A minibinder against a helical face of a Fusarium cell wall galactomannoprotein

The surface covered on this cell wall galactomannoprotein from Fusarium is built mostly of helices. Leucine, isoleucine, phenylalanine and proline side chains lie across it, alongside polar and charged residues. A 90-residue minibinder rests against this face with its second and third helices. Every complex described here is a model, and every binding outcome a prediction drawn from it rather than a measurement.

Target sequence: MRFSLNFVLLGAASVANAFISPSQLIRGIDDLIHKTEDLIKPAGQLSISNAPSLILGSGPFFEVITGLRDVTRLTTDIGGSLSGATKGTFEGKDGDQIVASVKKLSDTFGNLLDAFLEKADIFGEIPFVGAPFRIAIALTKHAFQEFTGTIIDTLSGQQANDARSSVQSVDGKFSRTITITEN

Starting binder sequence: LKRDELERRMKFFKRFIERELAADELFPGDNGSIKRRPLRLFLSMIDFILDALDRDRERDRDRDRDDDDEMFRELFEDFVEQFDKFMALA

Backbone model:
């Protein structure tokens, strides 16, 4: 426990043959939640007036795109630490805590996607921001679905169903966000 | 198109962008010249795709691979299209 959450993330690939503990997984998800929450403010700052800053490699659009890359890297690193885990690996109280963490993560991604969806007008007005943003969101969706699918595979019964329900609540928002960038 | 070939094409494209960005640094004058700033965006984009592809390969064991390969191909095609638009305008 003396090592930070960064140690857990940096060591994920090196310990791929062993399951991380439930508490290590929950702390990794908490770090992912914080990284994702940090993007909500710049997502809310997206505007037609600051869209050209993306071409200059600055501003809220650039911050969101690079932040999504960081979120995706972290998501994949945590997921790698679950290599070899199977159904029933997490159950009981540990499973309940993991389900709660997945729900909070899903809610956080939902909030971020809501912020993007509130900015739909920008993608119709500024064509050069669509493709970079769509690429970033598609890669993030892929990593999220792979990660949460891996977690659900470690759960069983009602815990798996609850986690799946939380994840599914976000899928439509990912799809709609990608759609508003497709022009 | 096989995943290894797609990755090789993306890495070749990345090296091209890196060379163009370095060349912009050799010219006197403009902090933030338009052609240098867009190249940093494209470098960030190709790095994002490559990083995701490399990490997905480490976990790729089964049939989900075909769907993932199509996704990465589509994203690279979107990237190339955007880059071509940039080069036509520059």
């Amino acid at each position: 426990m003396r090592f930070s959450l960064n140690f857990v993330l940096l060591g994920a690939a090196s310990v791929a043959n062993a399951f991380i503990s439930p508490s290590q997984l929950i702390r990794g998800i908490d770090d992912l939640i914080h990284k994702t929450e940090d993007l909500i403010k710049p997502a809310g700052q997206l505007s037609i007036s600051n869209a050209p800053s993306l071409i200059l490699g600055s501003g809220p659009f650039f911050e969101v795109i690079t932040g999504l890359r960081d979120v995706t890297r972290l998501t994949t690193d945590i997921g790698g630490s679950l290599s070899g885990a199977t159904k029933g690996t997490f159950e009981g109280k540990d499973g309940d805590q993991i389900v709660a963490s997945v729900k909070k993560l899903s809610d956080t991604f939902g909030n971020l996607l809501d912020a993007f969806l509130e900015k739909a007008d920008i993608f119709g007005e500024i064509p050069f921001v669509g493709a970079p943003f769509r690429i970033a969101i598609a890669l993030t969706k892929h990593a999220f679905q792979e990660f949460t699918g891996t977690i659900i595979d470690t759960l069983s019964g009602q815990q798996a169903n609850d986690a799946r329900s939380s994840v599914q609540s976000v899928d439509g928002k990912f799809s709609r966000t990608i759609t508003i960038t497709e022009n | 198109l096989k995943r290894d070939e797609l990755e090789r094409r993306m890495k070749f494209f990345k090296r091209f962008i890196e060379r163009e960005l370095a060349a912009d640094e050799l010219f006197p004058g403009d902090n933030g010249s338009i052609k240098r700033r867009p190249l940093r965006l494209f470098l960030s984009m190709i790095d994002f795709i490559l990083d995701a592809l490399d990490r997905d390969r480490e976990r790729d064991r089964d049939r989900d691979r075909d769907d993932d390969d199509e996704m990465f191909r589509e994203l690279f095609e979107d990237f190339v299209e955007q880059f071509d638009k940039f080069m036509a305008l520059a």

Each variant is made from the reference, the best design so far, and compared with it. All mutations are in the binder.

L75H makes predicted binding far weaker. In the starting design, L75 of the third helix nestles against target I135, A138 and L139, whereas the variant finds no reliable placement. A polar imidazole probably suits this aliphatic patch poorly. Leucine stays.

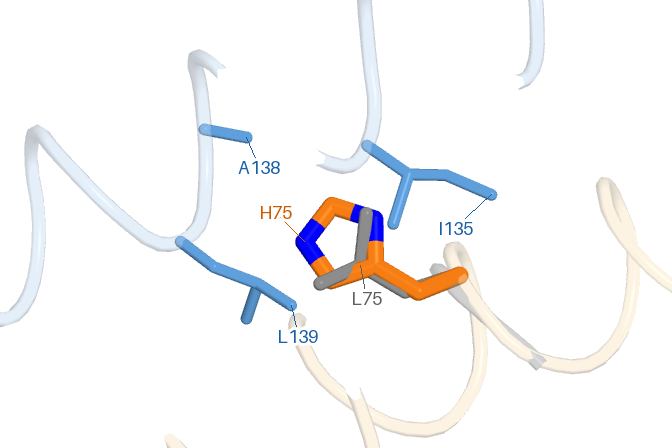
L75H beside target I135, A138 and L139, with the old side chain in gray, the new one in orange and target residues in blue. These views use one predicted model apiece and draw its polar contacts as dashes; only those that persist from model to model count as bonds in the text.

F86V is expected to weaken the complex. Neither side chain at this third-helix position holds a steady contact with the target, so the effect may be indirect. Binder L41 trades target F62 for P132 and binder F72 leaves target L139, although binder D47 gains a salt bridge to target R69. The reference is unchanged.

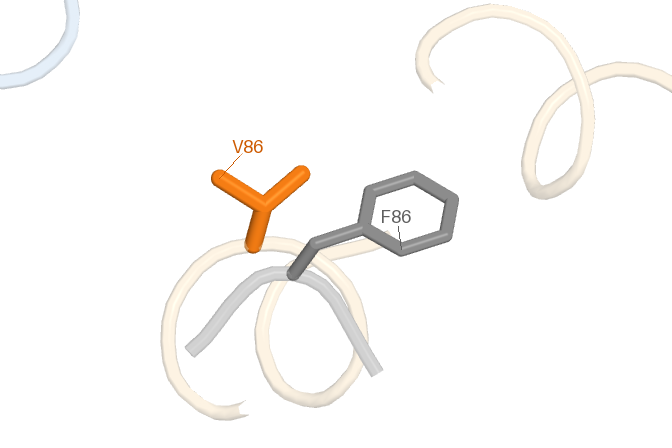
F86V, with no target residue near enough to be drawn.

The combination of D51Q, A52L, R61E and D64H badly hurts predicted binding. In the reference, the second helix pairs D51 with target R73 and sets A52 against target L139, while loop residues R61 and D64 have no lasting partner on the target. The variant cannot be positioned with confidence. A lost salt bridge and crowding by leucine are both plausible causes, but neither is isolated, and the set is dropped.

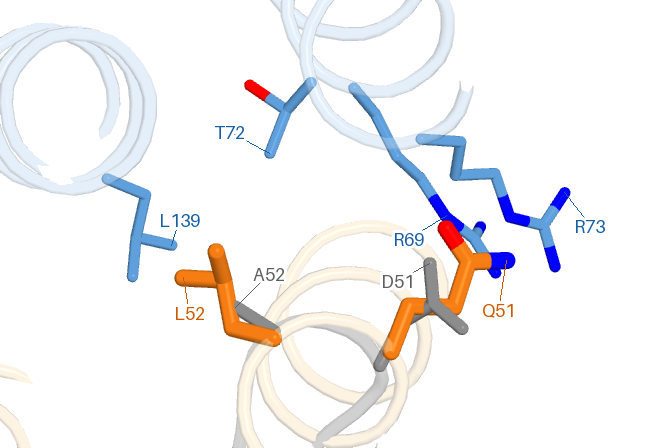
A52L and D51Q laid onto the earlier pose, near target R69, T72, R73 and L139.

L41Y makes computed binding far weaker. L41, in the second helix, lies against target L54 and F62, and with tyrosine no dependable arrangement emerges. The larger, hydroxyl-bearing ring may fit this nonpolar site badly. The starting design remains the reference.

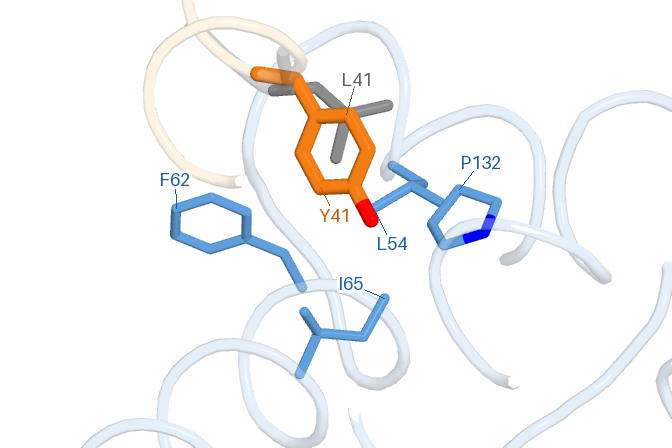
L41Y among target L54, F62, I65 and P132.

M45T is expected to strengthen the complex greatly. Both side chains reach from the second helix to target P132 and I135, so the local contacts do not explain the gain. The shorter threonine may let the helix settle differently. Binder R37 now meets target I55, and binder R40 hydrogen-bonds to the I55 backbone and leans on target F62. Binder P38, R55 and D56 give up contacts with target I55, T76 and H142, respectively. This variant becomes the reference.

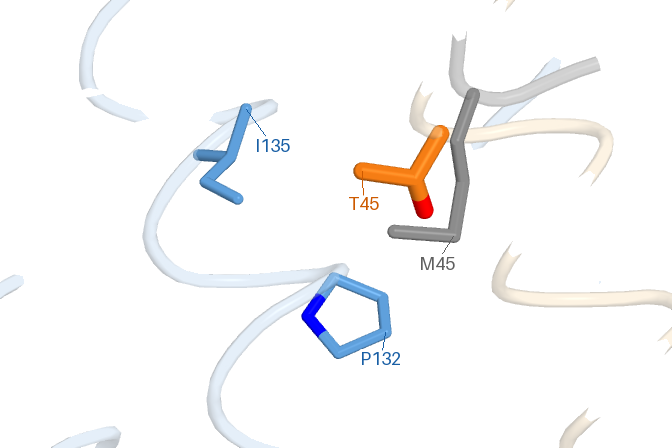
M45T beside target P132 and I135.

The paired change E58R and R59Y helps predicted binding. At the end of the second helix, position 58 stays clear of the target in either form. R59 had rested on target T76, while Y59 only grazes T76 and nearby residues such as G79 and G80. These contacts offer no clear reason for the improvement. Both mutations are carried forward.

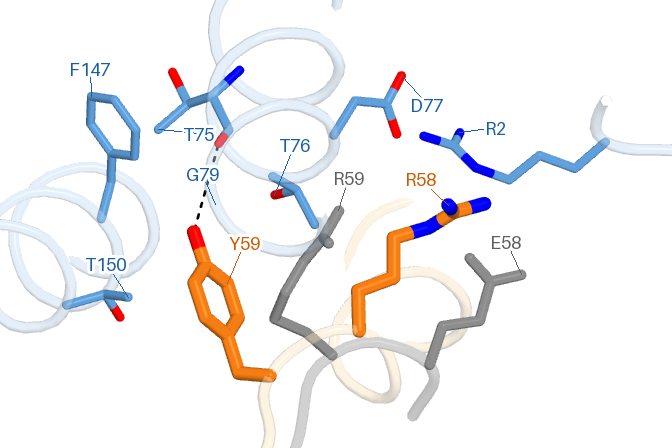
R59Y and E58R, with the old binder laid onto the new pose, near target T75, T76, D77, G79 and T150.

P38A with D78R makes modelled binding weaker. In the current reference, P38 of the second helix again touches target I55, whereas alanine merely brushes target L56. In the third helix, the salt bridge from D78 to target R134 gives way to neighboring positive charges. Repulsion, reduced packing or both could outweigh a new bridge from binder R63 to target E146. Neither mutation is kept.

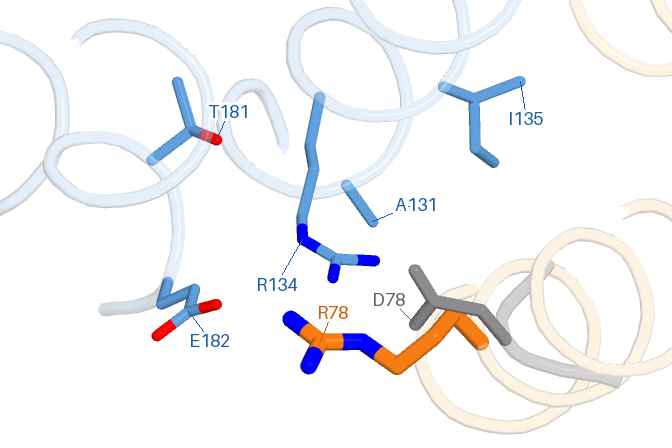
D78R near target A131, R134, I135, T181 and E182.

L41Y with F42L is expected to weaken the complex greatly. By now, binder L41 sits among target F61, I65, V129 and P132, and its helical neighbor F42 meets target F128. In the variant the binder shifts: Y41 lies against target L54, F62 and P132, L42 has no steady partner, and R37, R40 and T45 each lose packing. Tyrosine is a likely contributor, given its earlier result alone. The pair is discarded.

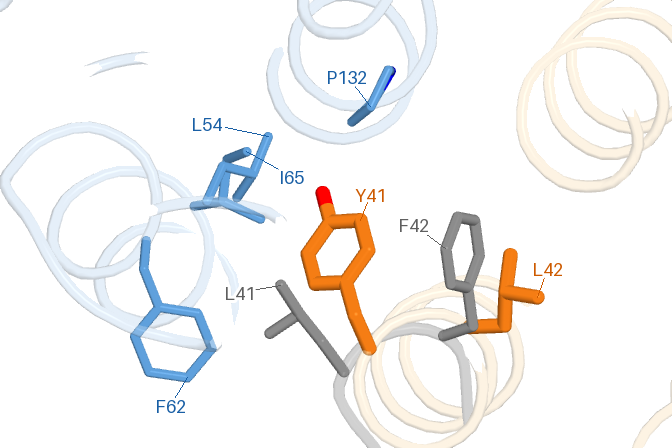
L41Y and F42L, with the old binder laid onto the new pose, beside target L54, F62, I65 and P132.

The set L41Q, F42A, R55N and L89K severely hurts predicted binding. It replaces the nonpolar L41, removes the side chains with which F42 and third-helix L89 cover target F128, and takes away the salt bridge from second-helix R55 to target D77. No trustworthy placement results. Lost hydrophobic packing is a reasonable explanation, though no single mutation can be blamed. The reference stands.

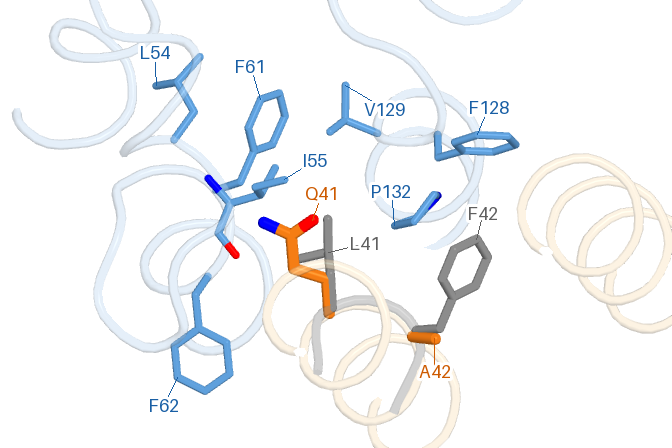
L41Q and F42A laid onto the earlier pose, near target L54, F61, F62, F128, V129 and P132.

S44E, F48S, D56L and L89M together make computed binding far weaker. In the middle of the second helix, F48 spans target L68, R69, T72, A136 and L139, of which serine keeps only R69. Binder S44 had touched target F62, but E44 just skims R69, and M89 loses the hold of L89 on target F128. New contacts, including binder L56 against target T76, H142 and E146 and a salt bridge from binder R61 to target D153, apparently fail to compensate. None of the mutations is retained.

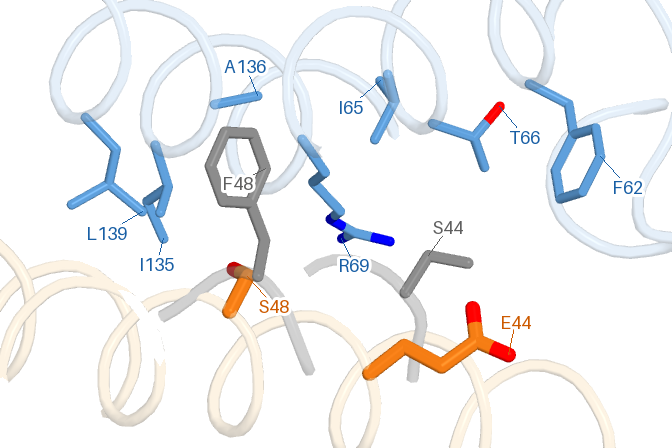
F48S and S44E facing target F62, I65, T66, R69, I135, A136 and L139.

R37G, S44L, D60N and F79L are together expected to strengthen the complex. Early in the second helix, R37 had hydrogen-bonded to the backbone of target P52 and leaned on I55; G37 instead forms a main-chain hydrogen bond with the I55 backbone. Position 44 moves its packing from target F62 to I65, a natural partner for leucine. Loop position 60 grazes target E146 in place of S83, and third-helix L79 keeps the contact F79 had with target I135. Target E146 loses both a salt bridge with binder R61 and the nearby like charge of binder D64. The credit cannot be divided, and all four mutations enter the reference.

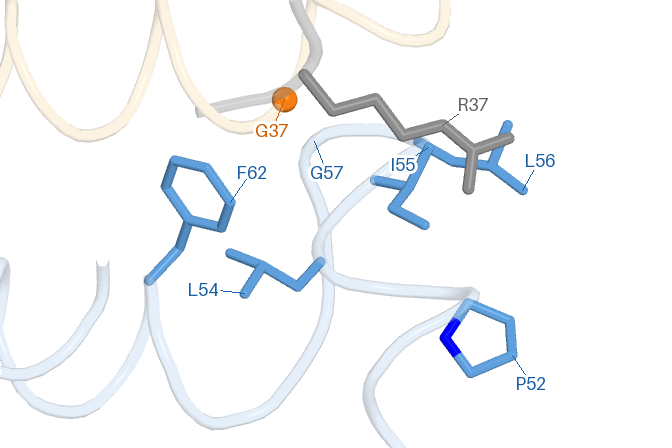
R37G beside target P52, L54, I55, L56, G57 and F62.

The D68N change is about neutral for predicted binding. D68 of the third helix lies near the like charge of target E146, while asparagine makes only glancing contact with target H142 and E146. The repulsion it removes may be small, perhaps screened by solvent. Aspartate stays.

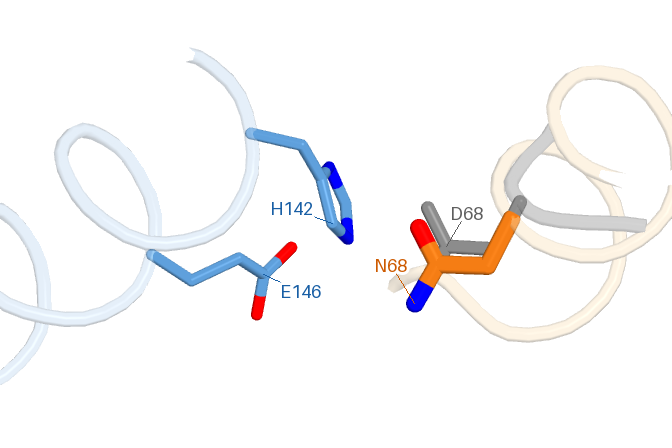
D68N near target H142 and E146.

F86W makes modelled binding little different. Binder F86 now rests against target F128, and tryptophan does the same, while binder L44 picks up target F62. Taken with the earlier valine result, this suggests that a large aromatic side chain suits the position, with no reward for extra bulk. The reference keeps phenylalanine.

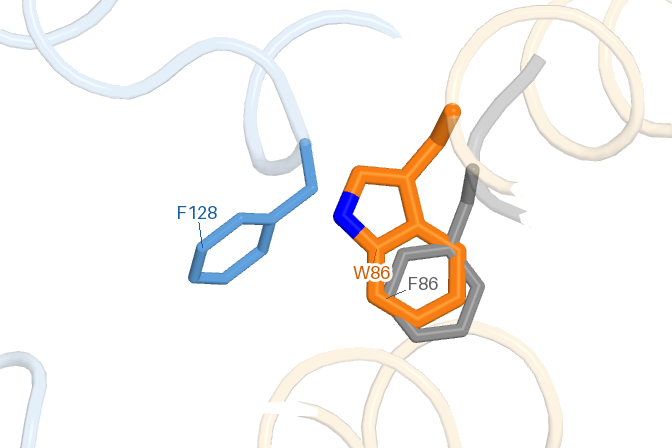
F86W beside target F128.

F48G with N60D is expected to weaken the complex. Glycine reduces the broad footprint of F48 to faint contact with target R69 and L139, and D60 loses the slight touch of N60 on target E146. Binder Y59 also gives up the hydrogen bond and packing it has by now with target D77. New contacts with target I55 and P132 do not appear to offset this. The missing ring is the likelier cause, and glycine may also loosen the helix, although the pair is not separated. Both are dropped.

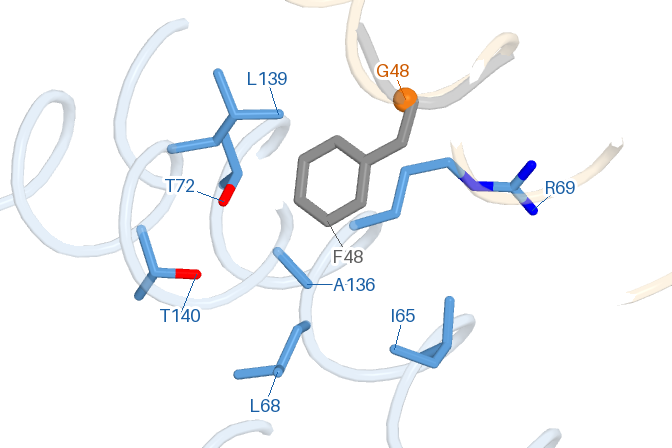
F48G facing target I65, L68, R69, T72, A136, L139 and T140.

The combination of S33R, L44Q, D56M and L79F is roughly neutral for computed binding. Loop position 33 skims target I55 either way, and position 79 stays on target I135. Q44 exchanges packing against target I65 for a hydrogen bond to T66, and M56 settles onto target H142, which D56 scarcely reached. Elsewhere binder F42 gains packing while L41, R55 and L75 lose some, so gains and losses may cancel. The reference is retained.

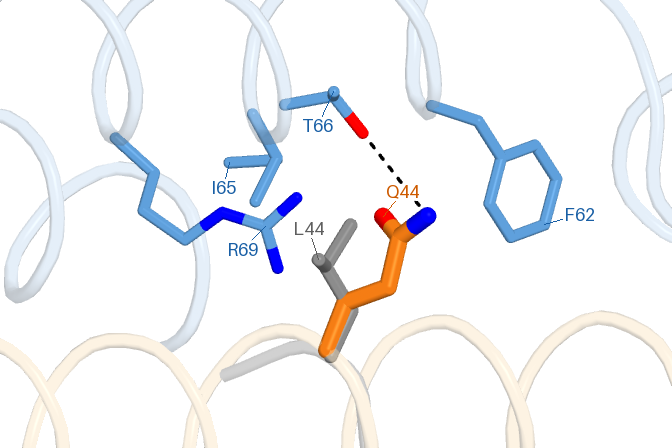
L44Q among target F62, I65, T66 and R69.

G37R with R55P makes predicted binding weaker. R37 lies against target I55 but lacks the main-chain hydrogen bond that glycine made. P55 abandons the salt bridge to target D77 and the packing against target R73 and T76, and binder Y59 also lets go of D77. Proline may distort the second helix, though either mutation could contribute. Neither is adopted.

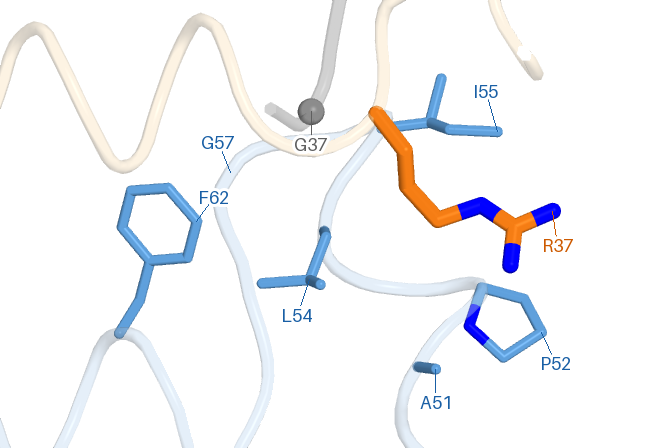
G37R beside target A51, P52, L54, I55, G57 and F62.

The best design overall carries R37G, S44L, M45T, E58R, R59Y, D60N and F79L. Its interface is modelled with confidence, and it is predicted to bind far better than the starting design.

Final binder sequence: LKRDELERRMKFFKRFIERELAADELFPGDNGSIKRGPLRLFLLTIDFILDALDRDRRYNRDRDRDDDDEMFRELFEDLVEQFDKFMALA

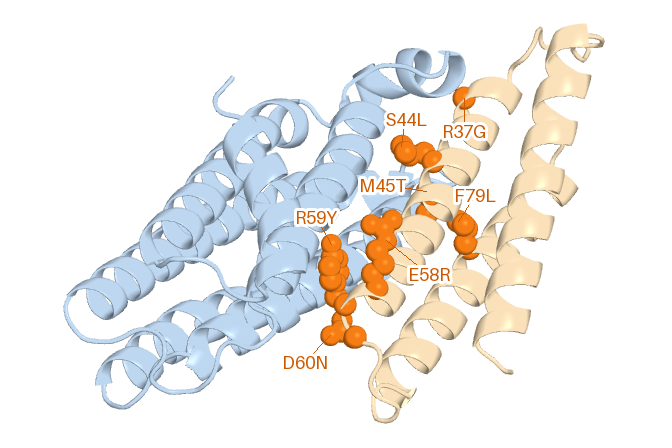
The whole final complex, with the target in pale blue, the binder in pale orange and side chains that differ from the start as orange spheres.

Against this target, the predictions favor a closely fitted nonpolar center. They prefer leucine at binder position 41, among target F62, I65, V129 and P132, and at 75, against target I135, A138 and L139. Threonine at 45 in place of methionine gives the clearest single gain. Phenylalanine at 48 appears important, as does hydrophobic cover of target F128 by binder F42, F86 and L89, although most of that evidence comes from combined mutations.

Around this center, the favored models keep binder D51, R55 and D78 opposite target R73, D77 and R134, respectively. Binder G37, L44 and Y59 add further contacts, but each arrived with other mutations. There is room for asparagine at 68 and tryptophan at 86. The predictions argue against tyrosine at 41, histidine at 75 and valine at 86 and, less directly, against a very small residue at 48, proline at 55 or a positive charge facing target R134.